How does a small protein grip a helical surface where greasy side chains lie among acids and other polar groups? It must cover the nonpolar patches while accommodating the charges around them. The target here is a DUF1844 domain-containing protein from Micrococcaceae, possibly a single domain of it, and the binder has 63 residues. All structures and binding outcomes below are computed rather than measured.

Target: MTDERQAQDVTRMDAPAEIRDIHEVPAVEVITTTAVHVMTAAAVKCGLADSPDARELMDLDEARKLITALAGLVTAAAPEIGSQHAGPLRDGLRSLQLAFREASPFPDAPGKGPGEKFTGPVN

Starting binder: EEEEEEEEFYLPFLIILYMKENGIEPTEDTAMELYERFRKAFGFDDDGEAIRILLILVKIFSR

The predicted pose of the binder on its target:
Amino acid sequence: MTDERQAQDVTRMDAPAEIRDIHEVPAVEVITTTAVHVMTAAAVKCGLADSPDARELMDLDEARKLITALAGLVTAAAPEIGSQHAGPLRDGLRSLQLAFREASPFPDAPGKGPGEKFTGPVN
Amino acid sequence: EEEEEEEEFYLPFLIILYMKENGIEPTEDTAMELYERFRKAFGFDDDGEAIRILLILVKIFSR
């Protein structure tokens, strides 16, 4: 039996379901949500938007910043959020590092790509 | 951007986790089927931004 139907705070019965007080949100959820937000933003900047205009939304200078930040976050967070969450976040990060390389007209040398100072070279 | 957008990113990620744990290939079709199941289980209304985020994640995790 899951606890999906747990009682909600009565004072929030009419509030939108996605609105919660920050003190009620577990750290693993806050960290993971933040990582996913950065991950999807980076994907758009790498040309992976879900739209016909995906290539026009590319911005590799911005993608590099986002991937670098994501790599640092995931690396620091991994021991705190557990392997169930950390593993997929690392997989997504690797996918983005490779997508960035594929989109780059002059790819970085191994170890010099975004986030590779945290993850090591990406293959 | 407001703090209430957290569910727009977390629900799509939970769907990716479920796919990985159950050996489900991430595709648009499998993702949308699971979105409906999870959304109804959690009591969320349809959310176009969550769907958009989910489909971006499918592209990331299907590479």

Each round applies substitutions to the best design so far and is compared with it. Residues belong to the binder unless marked as the target's.

Problem: Which way does predicted affinity move with E7→K?

Solution: It stays about level. E7, in the acidic N-terminal loop, rests against target E18, whereas K7 finds no lasting partner. That contact appears dispensable, and the starting design stays.

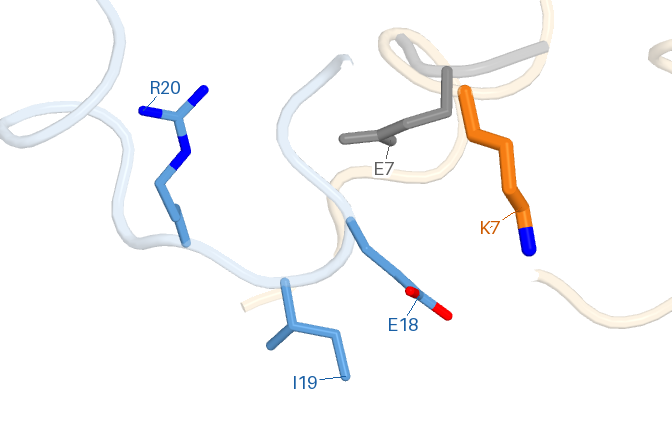
E7→K near target E18, I19 and R20, with the old side chain gray, the new one orange and target residues blue. Throughout, dashed lines are the polar contacts of just the one model drawn; some don't hold up in repeat predictions, and the text doesn't count them.

Problem: What does E28→K do to predicted binding?

Solution: It strengthens it. E28, in helix 2, sits near the like charge of target D50. K28 makes no steady contact, so the gain plausibly comes from relieving repulsion. The binder also shifts, moving F9 off target V36 and onto target V28, E29 and T32. K28 is carried forward.

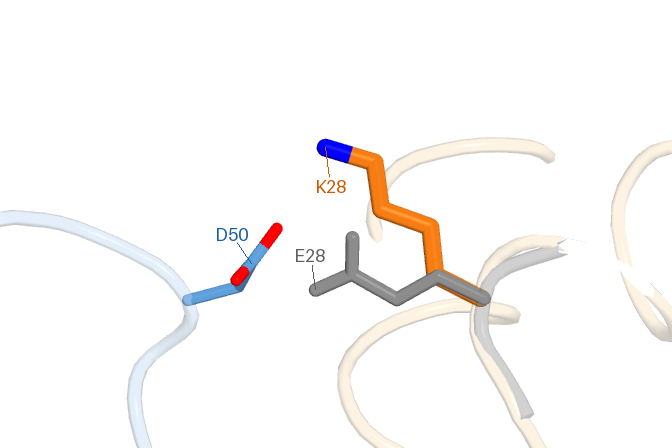
E28→K beside target D50.

Problem: Is a variant with F13→L, L17→W and F44→Q worth synthesizing for tighter binding?

Solution: No, it is predicted to bind far worse. In helix 1, the smaller L13 keeps target T32, V36 and L89 but loses H85. W17 keeps target P88 and trades H85 for Q84, while loop position 44 makes no steady contact either way. F9 also leaves its new patch. Poorer packing may be responsible, but no single substitution can be blamed.

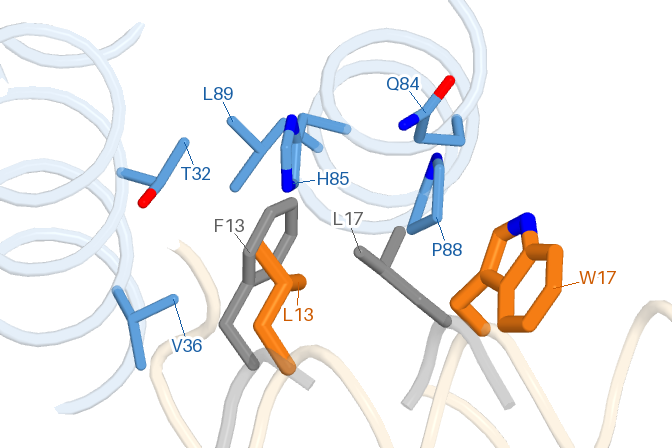
F13→L and L17→W among target T32, V36, Q84, H85, P88 and L89.

Problem: Do E1→Q, E4→W and E8→W together strengthen, weaken or preserve binding?

Solution: They weaken it greatly, by this estimate. These loop glutamates offer little direct contact, with only E8 grazing target R20 and E29. The tryptophans find almost nothing to cover, and F9 slides to target V36 and H37. The substitutions may act by rearranging the loop.

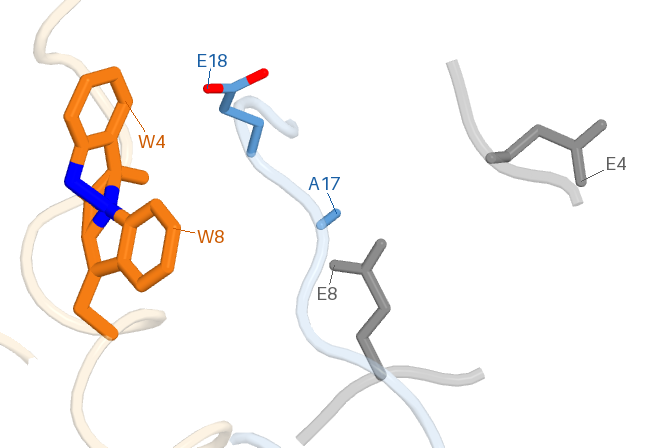
E4→W and E8→W with target A17 and E18, the old binder overlaid on the new pose.

Problem: With E7→S, E8→D and K59→R, does the binder become less sticky?

Solution: Yes, in the prediction. In helix 3, R59 forms a salt bridge with target D50 and hydrogen-bonds to the backbone of target L48, where K59 used A49. The shorter S7 and D8 lose their predecessors' faint contacts, and F9 again slips. An attractive salt bridge does not guarantee a better whole, so the set is dropped.

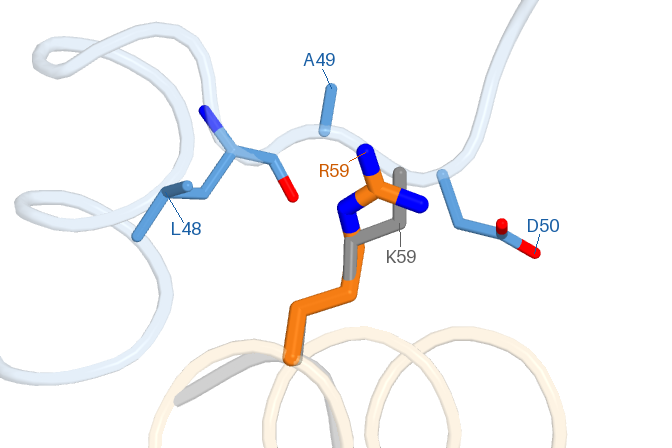
K59→R beside target L48, A49 and D50.

Problem: Is the E5→L variant worse at binding than the best design so far?

Solution: Yes, it is predicted to be worse. E5 brushes target Q8, and L5 only brushes target T33, so the leucine buries little. F9 moves to target V36 and H37, suggesting an indirect cost through the loop's placement in this design.

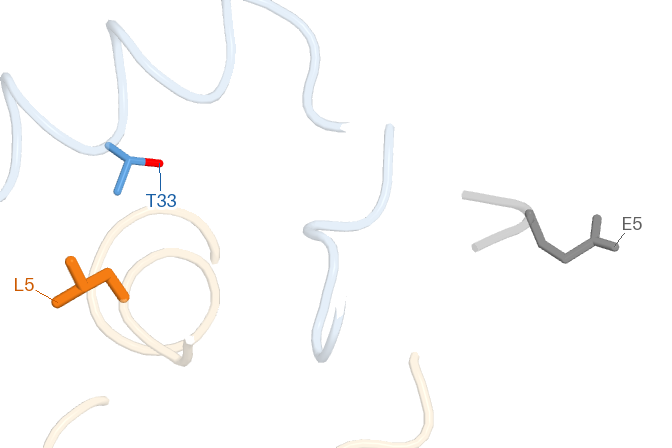
E5→L near target T33, the old binder overlaid on the new pose.

Problem: Which way does affinity move with K20→R, I56→Y and I60→A?

Solution: Sharply downward in the prediction, which finds no reliable bound arrangement. Beforehand, K20 in helix 1 pairs with target D91. In helix 3, I56 lies on target T40, and I60 nestles among target M39, T40, A43, G92 and L96. Alanine could leave a cavity and tyrosine could crowd its neighbours, but both explanations are inferences.

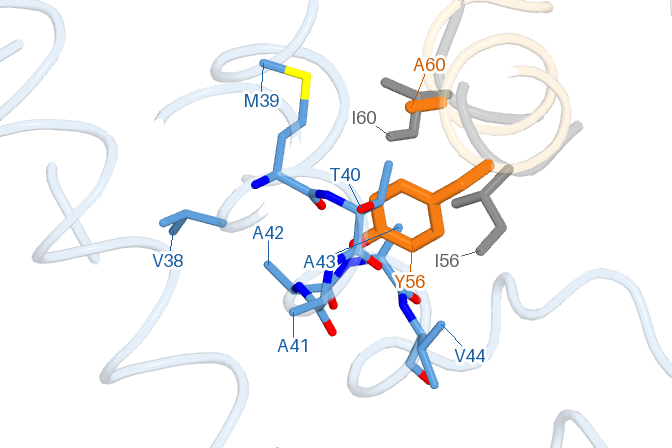
I60→A and I56→Y by target M39, T40 and A43, the variant overlaid on the earlier design's pose.

Problem: What does E5→A do to binding?

Solution: It weakens predicted binding. Like leucine, alanine exchanges a glancing contact with target Q8 for one with T33, and F9 moves in the same way. Since both sizes give this result, losing glutamate seems to matter more here than bulk.

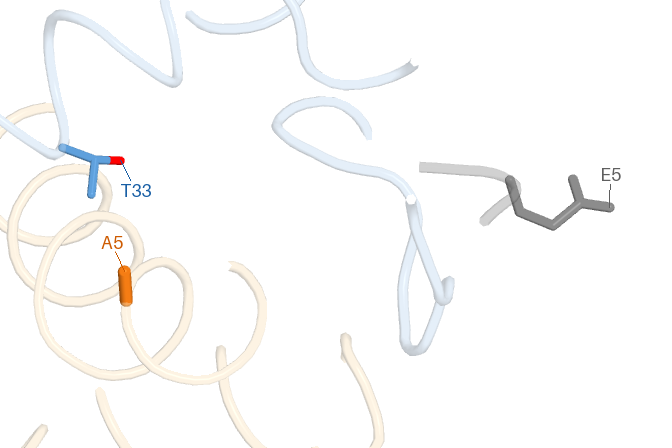
E5→A near target T33, the old binder overlaid on the new pose.

Problem: Is Y10→L worth synthesizing for tighter binding?

Solution: No, computed binding is far worse. Y10, in the loop before helix 1, spans target T33, V36 and H37. Leucine touches target E29 and T33 instead, and F9 loses target V28, T32 and H85. The broad ring probably covers this surface and steadies its neighbour in a way leucine cannot.

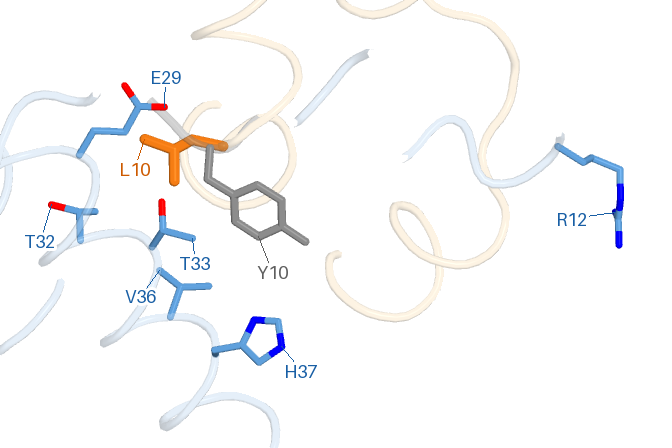
Y10→L among target E29, T33, V36 and H37.

Problem: Does K20→R alone strengthen, weaken or preserve binding?

Solution: It preserves it, by this estimate. Although the pose shifts, either positive side chain lies against target P88 and forms a salt bridge with target D91. The substitution is not kept, but its neutrality points toward positions 56 and 60 as the trouble in the seventh round.

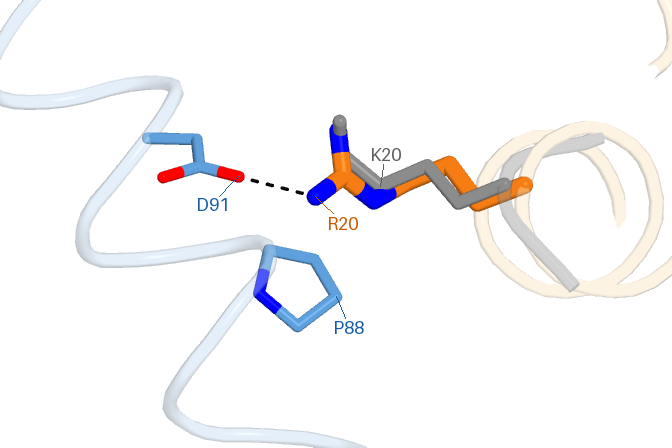
K20→R beside target P88 and D91.

Problem: With E4→P, L17→A and I53→A, does the binder become less sticky?

Solution: Yes, modelled binding weakens. L17 covers target H85 and P88, and I53 in helix 3 covers target T40. The alanines only skim target P88 and T40, respectively, while position 4 has no steady partner either way. Lost nonpolar contact is a likely cause, though proline could also alter the loop.

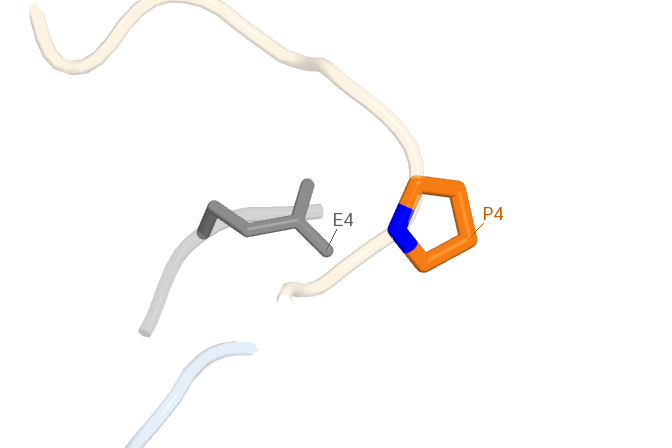
E4→P, the old binder overlaid on the new pose, with no target residue close enough to draw.

Problem: Is a variant with E5→K, F9→N and F61→R worse at binding than the best design so far?

Solution: Yes, far worse by prediction. F61, in helix 3, fits against target M39, P88, D91 and G92, whereas R61 keeps only D91, through a salt bridge. N9 gives up the phenylalanine's patch and hydrogen-bonds to target H37, and K5 has no lasting contact. The new polar bonds apparently cannot repay the loss of two aromatic rings.

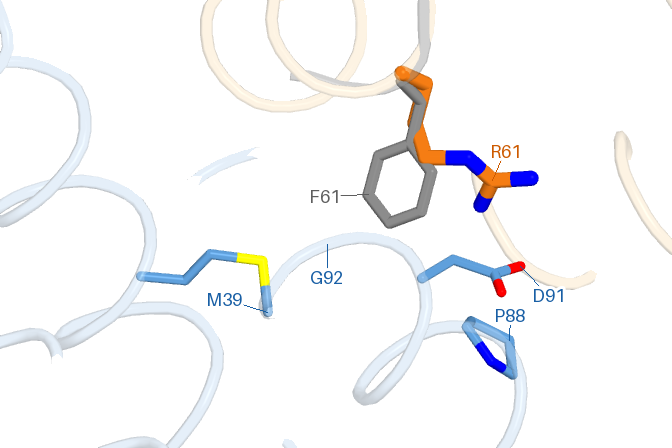
F61→R among target M39, P88, D91 and G92.

Problem: Which way does affinity move with F13→Y, K20→R and K59→R?

Solution: Upward, in the prediction. Y13 keeps the ring's contacts with target T32, V36, H85 and L89 and adds a hydrogen bond to H85. R20 retains the salt bridge to target D91, and R59 moves the backbone hydrogen bond from target A49 to L48. As the pose shifts, E8 engages target R20 and E29. The tyrosine hydroxyl is an appealing explanation, but it is not tested alone. All three are carried forward.

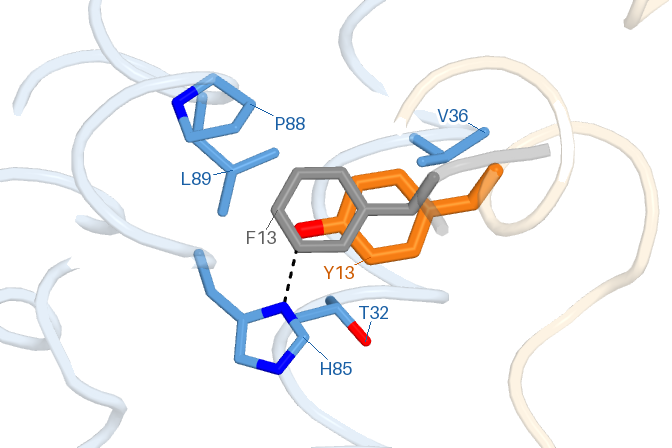
F13→Y among target T32, V36, H85, P88 and L89.

Problem: What do E2→Y, E5→L and F42→Q do to binding?

Solution: Nothing notable, as predicted binding holds steady. Neither the two loop positions nor position 42 in helix 2 has a stable target contact, before or after. The earlier cost of L5 thus seems to depend on its surroundings. None is kept.

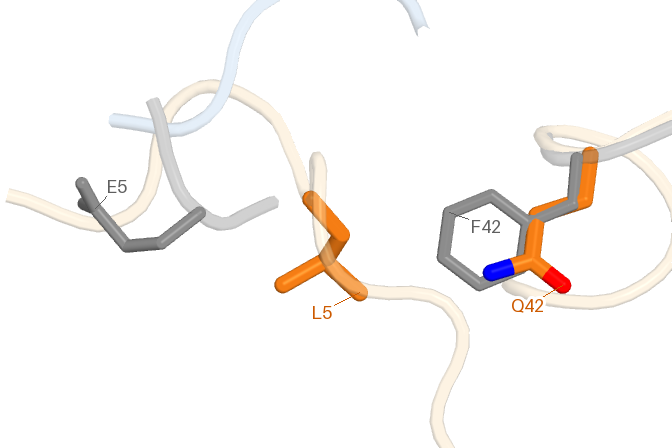
F42→Q and E5→L, with no target residue close enough to draw.

Problem: Is a variant with E4→A, E7→A and L17→I worth synthesizing for tighter binding?

Solution: No, it is expected to bind far worse. I17 still meets target P88, but both alanines merely graze target E18. Position 7 and F9 lose target V28, and E8 releases target R20 and E29. Loop displacement may explain the drop, though isoleucine's role remains unresolved.

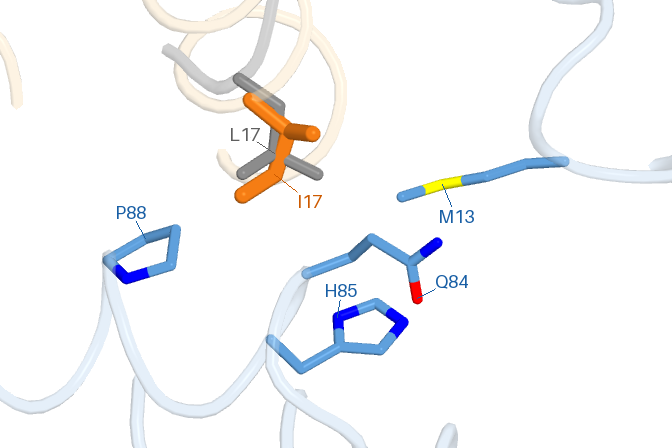
L17→I near target Q84, H85 and P88.

Problem: Do Y10→T, F44→I and I56→Q strengthen, weaken or preserve binding?

Solution: They weaken it greatly, by this estimate. Q56 keeps target T40, adds A43 and hydrogen-bonds to the backbone of target L48 and D50. Position 44 still has no steady contact. T10, however, loses target V36 and H37, and E8 lets go of its partners. The echo of Y10→L makes the missing ring the leading suspect.

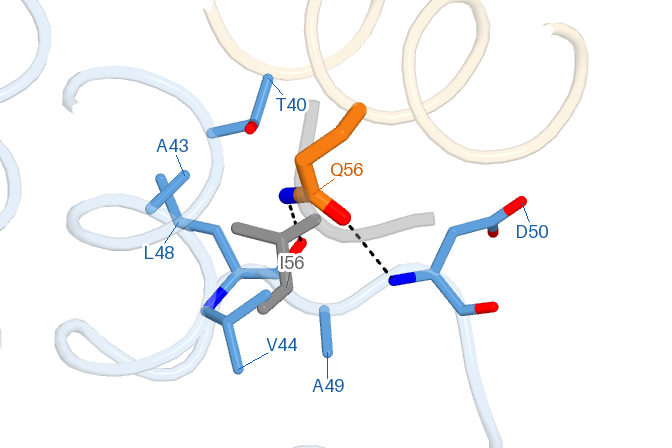
I56→Q among target T40, A43, L48 and D50.

The best design overall carries F13→Y, K20→R, E28→K and K59→R. It has a confidently modelled interface and is predicted to bind far better than the start.

Final binder: EEEEEEEEFYLPYLIILYMRENGIEPTKDTAMELYERFRKAFGFDDDGEAIRILLILVRIFSR

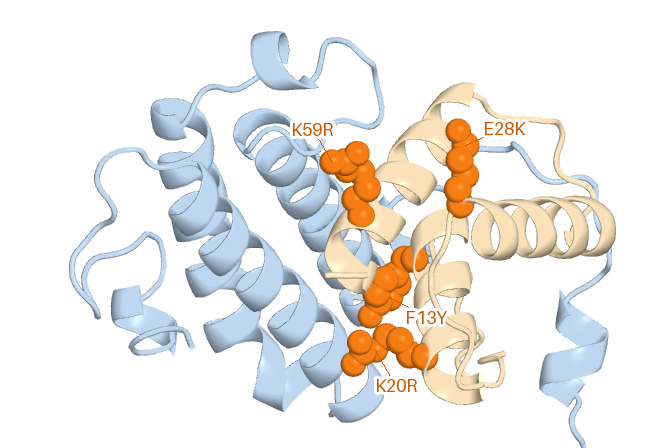
The final complex, with the target pale blue, the binder pale orange and side chains that differ from the start shown as orange spheres.

For this target, the predictions favor broad nonpolar coverage edged with compatible charges. Aromatic rings suit position 9 by target V28, position 10 across target T33, V36 and H37, and position 13, where tyrosine also bonds to target H85. L17 covers target P88. From helix 3, I53, I56 and L57 supply aliphatic bulk around target T40, while I60 and F61 fill the surface around target M39 and G92. At the edges, positive side chains at 20, 59 and 63 face target D91, D50 and E102, respectively.

The predictions argue against an acid at 28 near target D50, against shrinking the packing residues, and against trading rings for isolated polar bonds. They also counsel care with the acidic N-terminal loop, where even residues that hardly touch the target may influence where F9 settles.